The starting design was a helical minibinder of 93 residues, modelled against the autoproteolytic subunit of translesion error-prone DNA polymerase V from Prevotella.

Target sequence: MKKNKLIDGTEIIGLEAEKAVSLPLYEGGSAGFESPAADYAHESLDMNERFVHHPEASYFLRIKGDSMIGAGIMDGDICLVDRMEEPQDGAIVAAWHNGGQVVKYLDTSTREQGFLRLVPANPAYPPIIVDANDQFIIQGVVTSVHRDTTKHRCTP

Starting binder sequence: DKEEELKEILKKYIPVLEKELKKSKDEEEKEEIKEIIEAFKEYIENSEKFLDPSKLDLEFLKKHFENNEDNPEKHIQLAEVIAQELKFMRKRR

Predicted starting complex, target first:
């Protein structure tokens, strides 16, 4: 809530910043100890601080389908997309291609042959060939994947 | 410098878009083309107000422009997508 003013001009104090949420981070796989919290007390994690490197240039994208399941991205997952990240060969990108939005691996290894590839992480789907006649724009790089497991169900 | 490369690409689009704007008889198409031209000019003149264009594959954009010189419809279609991405690249104040 942004509020710094009353109707007669007296001062109003408002809080404009989002609250940080720093939670303890424990290391898994360690030998048991009397107080795990004592072993990890100095470590903490704020999800926004850890994962959102360019808040002004990032957005969430909900995933539909299973073309990226081999990359650990499943139907209903939420991808964090960063518009300021440079898409390297092999990056997972969100892109506009010929009228639709896609999320795939970017393959630039074929560029000298005159094309790029958008490669699924699922052998049931073929790579998409992108050449200079296509309408293609990279919208951003997928930098993390988030899944709410409290209501998720595997489909056989 | 990717910023200057993008400006050069956008500058090549503008005369093509202006020519198509003058030819068009469809008011909706004219408005769309005008908005694209203004978005491109805004980037060219005020690029410091925009995020770095690192996400764009500038080599692809150059090739698309060259390969489709005889097809102004394809130029307009991609230019519209570029203009939309430029709007998302504008820095918040």
């Amino acid at each position: 809530m942004k509020k710094n003013k009353l109707i007669d001009g007296t001062e109003i104090i408002g809080l404009e910043a989002e609250k940080a949420v720093s939670l303890p981070l424990y290391e898994g796989g360690s030998a048991g100890f009397e107080s795990p919290a004592a072993d990890y007390a100095h470590e903490s994690l704020d999800m926004n601080e850890r994962f959102v490197h360019h808040p002004e240039a990032s957005y969430f994208l909900r995933i539909k389908g299973d073309s990226m399941i081999g990359a650990g991205i499943m139907d209903g997952d939420i991808c964090l997309v960063d518009r300021m990240e440079e898409p390297q060969d092999g990056a997972i990108v969100a892109a506009w291609h010929n009228g639709g939005q896609v999320v795939k691996y970017l393959d630039t290894s074929t560029r000298e042959q005159g094309f790029l590839r958008l490669v699924p992480a699922n052998p049931a789907y073929p790579p998409i060939i992108v050449d200079a006649n296509d309408q293609f724009i990279i919208q951003g790089v997928v930098t993390s994947v988030h899944r709410d497991t409290t209501k998720h169900r595997c489909t056989p | 410098d990717k910023e200057e490369e993008l400006k050069e690409i956008l500058k090549k689009y503008i005369p093509v878009l202006e020519k198509e704007l003058k030819k068009s008889k469809d008011e909706e198409e004219k408005e769309e083309i005008k908005e694209i031209i203004e978005a491109f000019k805004e980037y060219i003149e005020n690029s410091e107000k925009f995020l770095d264009p690192s996400k764009l594959d500038l080599e692809f954009l150059k090739k698309h422009f060259e390969n489709n010189e005889d097809n102004p419809e394809k130029h307009i279609q991609l230019a519209e997508v570029i203009a939309q991405e430029l709007k998302f690249m504008r820095k918040r104040r």

The binder sat on the target mainly through its third and fourth helices and the loop before them. Helix 3 placed F60 against target V130, D131, A132 and F136, while helix 4 laid L78, V81 and E85 along the target strand around I137. Salt bridges joined binder D57 and E59 to target R111, binder E85 to target R83, and binder K2 to target E86.

All structures here were predicted, and every statement about binding rests on scoring those modelled interfaces, not on experiment. Each round added mutations to the reference, meaning the best design so far. Mutations always refer to binder residues.

## Round 1: L51Q/F60H

L51, in the loop before helix 3, touched target A57 and M84. F60 rested on the patch formed by target V130, D131, A132 and F136.

The variant ranked lower than the starting design. Q51 kept only target M84, and H60 hydrogen-bonded to the backbone of target D131 and D134 but left V130 and A132. Both mutations made a hydrophobic side chain polar, and the new bonds probably did not repay the lost nonpolar contact.

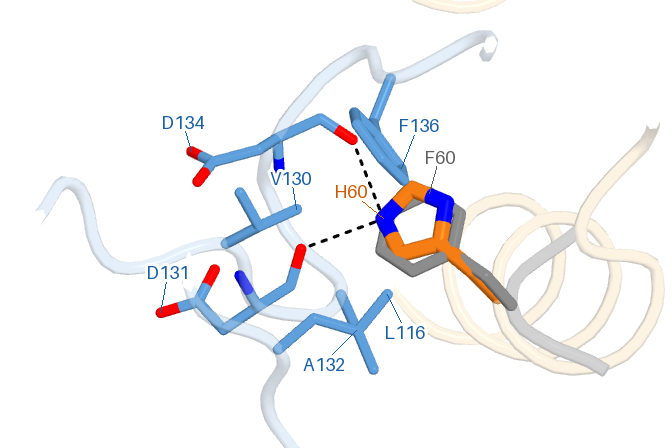
F60H beside target V130, D131, D134 and F136, with the old side chain in gray, the new one in orange and target residues in blue. Throughout, dashed lines are the polar contacts of just the one model drawn; the text counts only contacts that most of the models share.

## Round 2: L78F/E85G

Both positions lay on helix 4. L78 touched target Q135 and I137 and made a backbone hydrogen bond with Q135. Binder E85 formed a salt bridge with target R83, lay against I137 and hydrogen-bonded to Q139.

The predicted loss was large, and the binder could no longer be placed reliably. Glycine removes the charged side chain and tends to destabilize helices, while phenylalanine adds rigid bulk. Either could have been responsible.

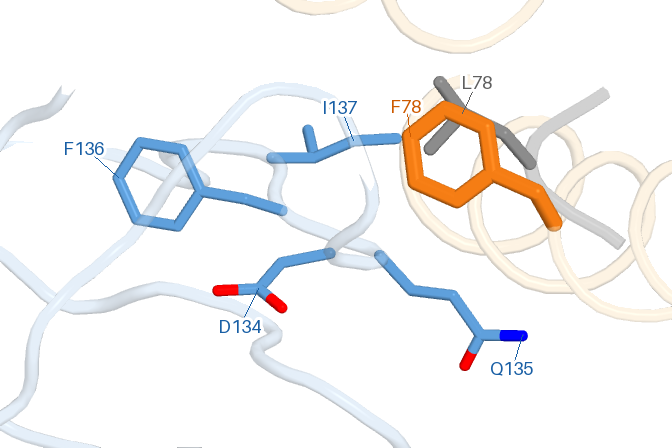
L78F with the target segment from D134 to I137.

## Round 3: F60Y/Q77E

F60 occupied its patch beside target V130 and F136, whereas Q77, on helix 4, only grazed target Q135.

This pair came out behind in the prediction. Y60 kept the old contacts and added hydrogen bonds to the backbone of target D131 and D134, and E77 gained a backbone hydrogen bond with target Q135. These contacts do not explain the loss, though burying a hydroxyl or adding negative charge near target aspartates may have carried a cost.

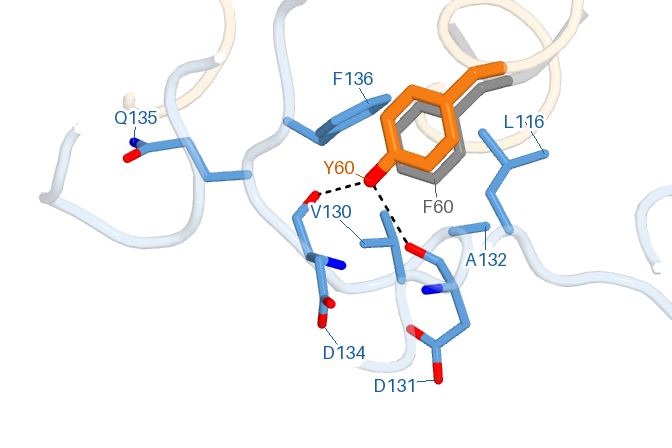
F60Y among target L116, V130, D131, D134 and F136.

## Round 4: S54H/E59Q

Loop residue S54 touched target E86. E59, on helix 3, lay against target R111 and formed a salt bridge with it.

Predicted binding was weaker. H54 still touched target E86 and Q59 still touched target R111, but the salt bridge was gone. Losing that charge pair is the simplest explanation, although the histidine was not tested alone.

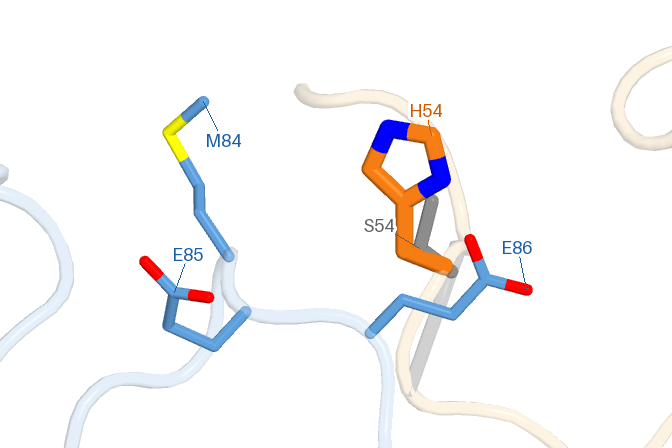
S54H next to target M84, E85 and E86.

## Round 5: E85R/R92M

Binder E85 engaged target R83, I137 and Q139. R92, near the binder's C terminus, made only marginal contact with target E56.

The calculation strongly disfavored the variant and gave it no dependable binding position. Arginine at 85 would put a positive charge where an acid had paired with target R83. Together with round 2, this suggested that the glutamate was an anchor, though each test included another mutation.

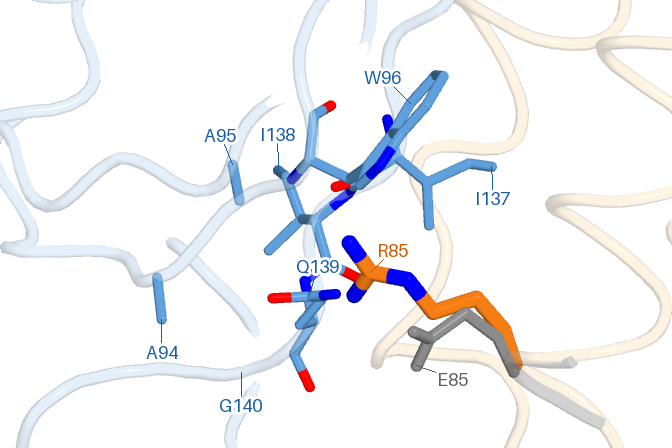
E85R, with the variant laid onto the earlier design's pose, near target W96, I137 and Q139.

## Round 6: K55E/L78E

Loop residue K55 touched target R83 and Q139 and hydrogen-bonded to the Q139 backbone, with its positive charge close to that of R83. L78 lay against target Q135 and I137.

The variant came out ahead in the prediction and became the reference. E55 formed a salt bridge and a backbone-to-backbone hydrogen bond with target R83, and also touched I138 and Q139. E78 retained contact only with target I137. Nearby, binder S54 moved from target E86 to M84, L51 traded target M84 for E56, and F60 reached target L116. Turning repulsion into attraction at R83 is a plausible source of the gain, but the two mutations were not separated.

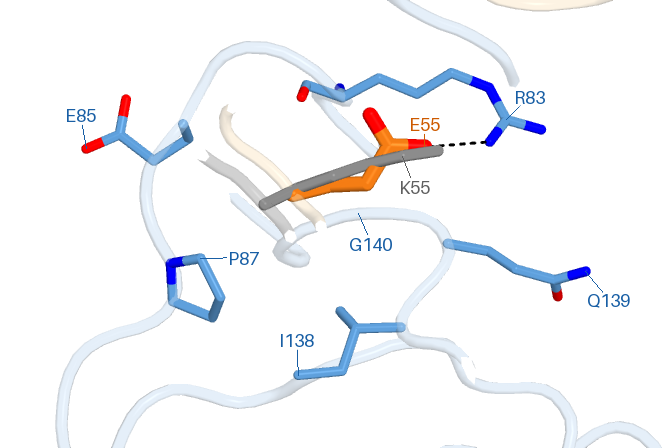
K55E beside target R83, I138 and Q139.

## Round 7: E55P/H64N

E55 held target R83 through both side chain and backbone. H64, on helix 3, hydrogen-bonded to the backbone of target A132 and D134.

The result ranked far lower than the reference. N64 preserved those hydrogen bonds, but P55, while still touching target R83 and I138, lost the salt bridge and the backbone bond. Binder L51, N68 and E78 also lost contacts. Proline has neither a charge nor a backbone NH, and it restricts loop shape, which makes it the likelier cause.

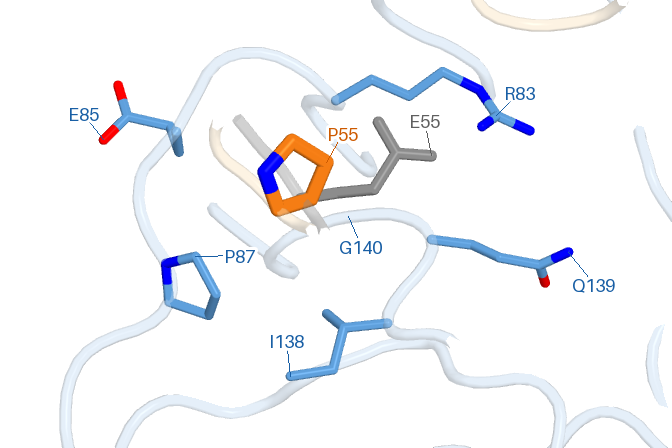
E55P with target R83, I138 and Q139.

## Round 8: E78Q/R93S

E78 rested against target I137. R93, the binder's last residue, had no stable contact with the target.

A large predicted gain made this the new reference, with E55 carried forward. Q78 hydrogen-bonded to the backbone of target F136, while S93 remained unengaged. Binder L56 now reached target I137, and H64 settled against target A132 and N133, although its hydrogen bond to A132 and the contact of E55 with target I138 were lost. Glutamine is about the size of glutamate but is neutral and can donate a hydrogen bond, which probably suits the exposed backbone of this strand. A contribution from R93S cannot be excluded.

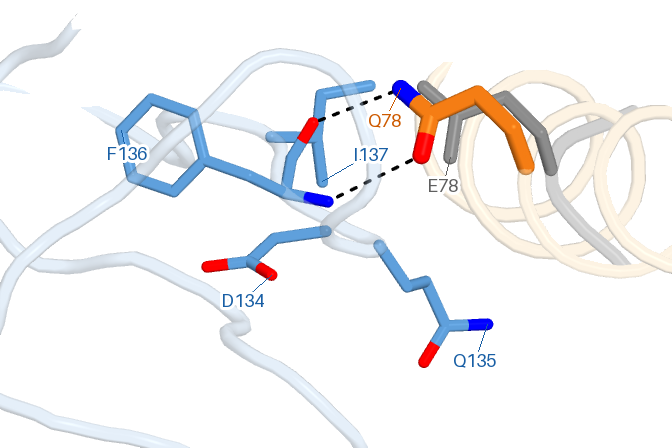
E78Q alongside target Q135, F136 and I137.

## Round 9: K2Q/N67I

K2, on helix 1, formed a salt bridge with target E86. N67, on helix 3, touched target A132 and hydrogen-bonded to N133.

Predicted binding was much weaker, and the binder shifted on the target. Q2 hardly reached target E86, while I67 touched target A132 and N133 without the hydrogen bond. Binder E55 also lost its backbone bond to target R83. The polar pairings at these separate edges may have helped hold the binder in register.

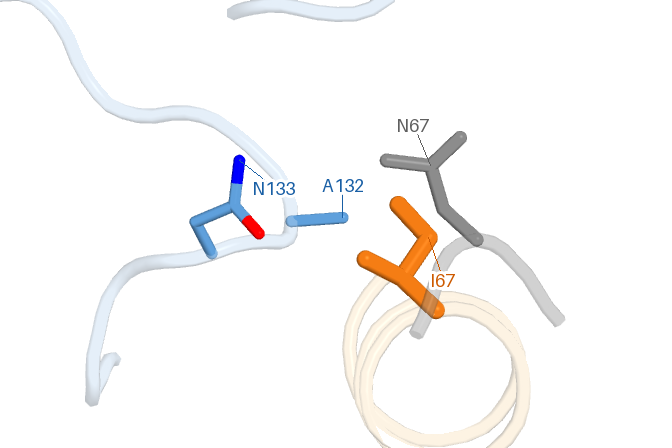
N67I facing target A132 and N133.

## Round 10: F60K/N68Y

F60 contacted target L116, V130, D131, A132 and F136. Further along helix 3, N68 hydrogen-bonded to the backbone of target A132.

This variant fell far behind in the prediction, and its placement was uncertain. Lysine would bring a charge into a largely nonpolar patch, and tyrosine might be too large to reproduce the asparagine's close approach to the target loop.

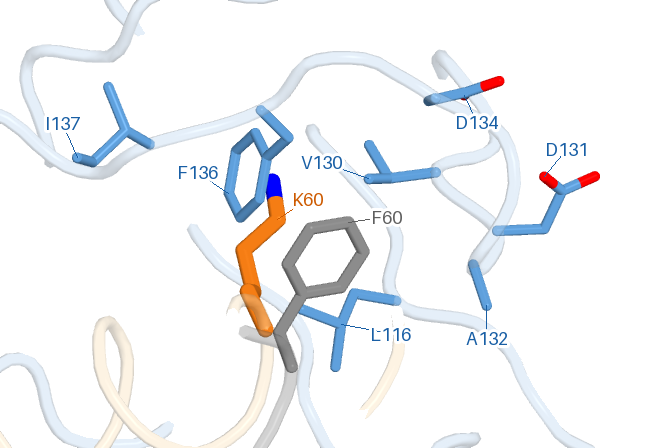
F60K, with the variant laid onto the earlier design's pose, near target L116, V130 and F136.

## Round 11: E59L/V81M

E59 was paired with target R111. V81, on helix 4, nestled against target W96, Q135 and I137.

The calculation disfavored the pair. L59 touched target R111 without a salt bridge, and M81 added contact with target F136. The binder shifted, and E55 lost its backbone bond to target R83. As in round 4, removing the charge at 59 accompanied a loss, and the longer methionine may also have displaced helix 4.

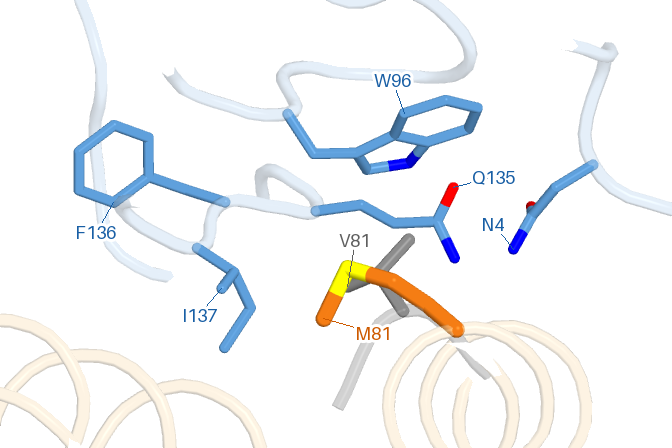
V81M against target W96, Q135, F136 and I137.

## Round 12: H64I/V81N

H64 lay against target A132 and N133 and hydrogen-bonded to the D134 backbone. V81 provided nonpolar contact around target W96 and I137.

The variant ranked much lower, with no trustworthy model of the complex. Isoleucine cannot make the histidine's side-chain hydrogen bond, and asparagine would put a polar amide against hydrophobic neighbors. Either mismatch could explain the result.

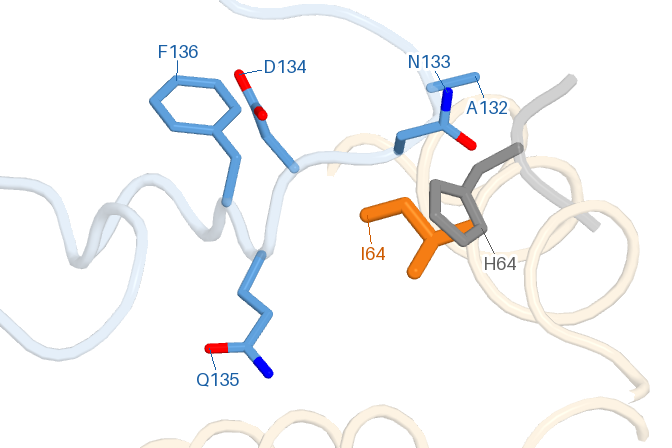
H64I beside the target segment from A132 to F136.

## Round 13: S54G/D57F

In the loop before helix 3, S54 touched target M84 and D57 formed a salt bridge with target R111.

A large predicted loss followed, and the binding arrangement was left unresolved. Phenylalanine removes a charge partner for target R111, while glycine may loosen the loop that presents binder E55.

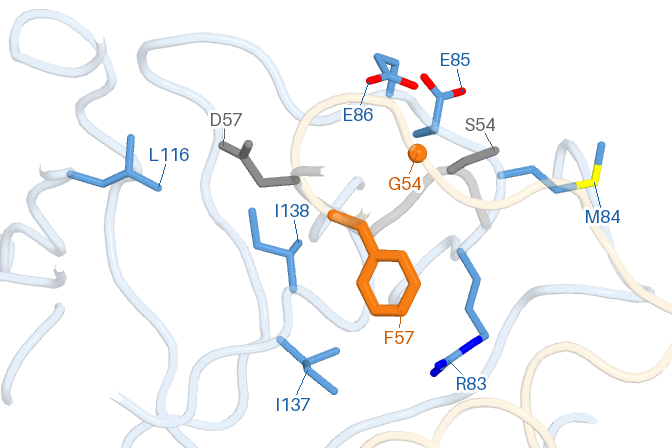
S54G and D57F with target R83, M84, L116 and I137.

## Round 14: L51S/N68Q

L51 lay against target E56 and A57, and N68 hydrogen-bonded to the backbone of target A132.

The pair was heavily disfavored by the calculation. Q68 kept that bond and added one to target N133, but S51 made no lasting contact. Binder R92 lost its hold on target P55 and E56, and H64 its contact with target N133. Shortening the leucine probably weakened this end of the interface, though the longer glutamine may also have disturbed helix 3.

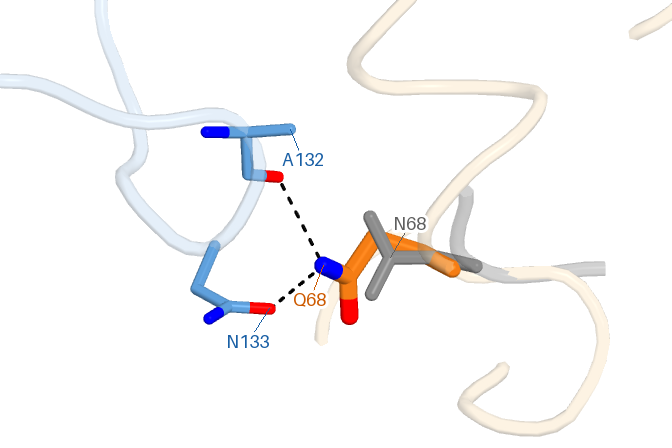
N68Q near target A132 and N133.

## Round 15: F60T/H64L

F60 covered the patch around target L116, V130 and F136. One helical turn away, H64 engaged target A132, N133 and D134.

Predicted binding was far weaker, and no placement of the binder was convincing. Threonine is probably too small to cover the phenylalanine's patch, and leucine offers no side-chain hydrogen bond to the target loop.

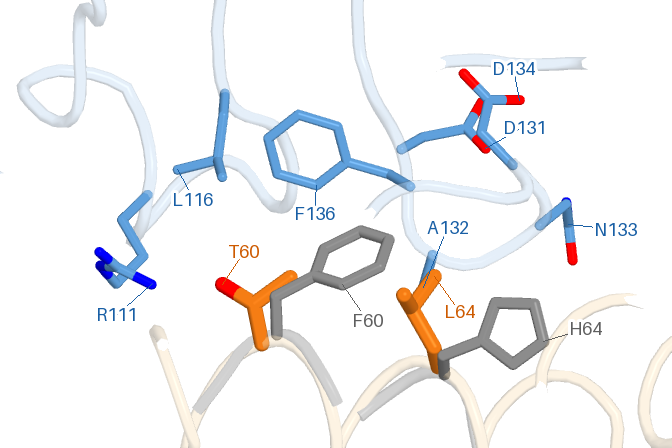
F60T and H64L, with the variant laid onto the earlier design's pose, near target L116, A132, D134 and F136.

## What the predictions favor

The best design came from round 8 and differed from the start by K55E/L78Q/R93S. It ranked far higher than the starting design, and its interface was predicted with confidence.

Final binder sequence: DKEEELKEILKKYIPVLEKELKKSKDEEEKEEIKEIIEAFKEYIENSEKFLDPSELDLEFLKKHFENNEDNPEKHIQQAEVIAQELKFMRKRS

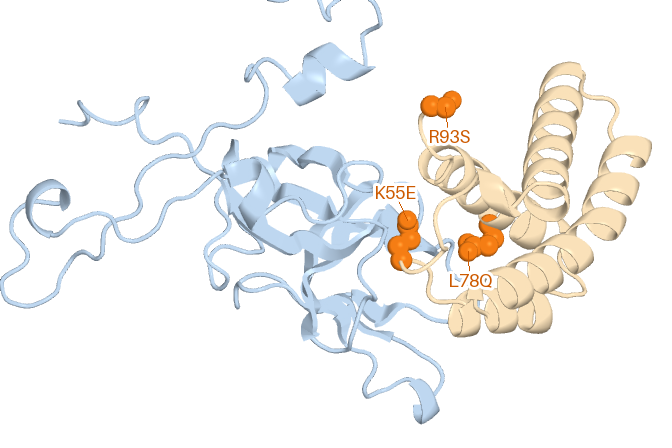
The final complex, with the target in pale blue, the binder in pale orange and the K55E/L78Q/R93S side chains as orange spheres.

Because mutations came in pairs, preferences at single positions remain inferences. The predictions favor acidic side chains facing the target's arginines: binder E55 and E85 at R83, and binder D57 and E59 at R111. They favor nonpolar contacts from binder F60 at target L116, V130 and F136, from a compact V81 at target W96 and I137, and from L51 at target E56 and A57. Along the target's exposed backbone, they favor hydrogen-bond donors, with Q78 at target F136 and H64, N67 and N68 at the target loop from A132 to D134.

The calculations argue against positive charge near target R83, proline at binder position 55, loss of the existing salt bridges, and nonpolar replacements at 64 or 67. Every variant that replaced F60 ranked lower, even with tyrosine, and added hydrogen bonds did not by themselves ensure stronger predicted binding.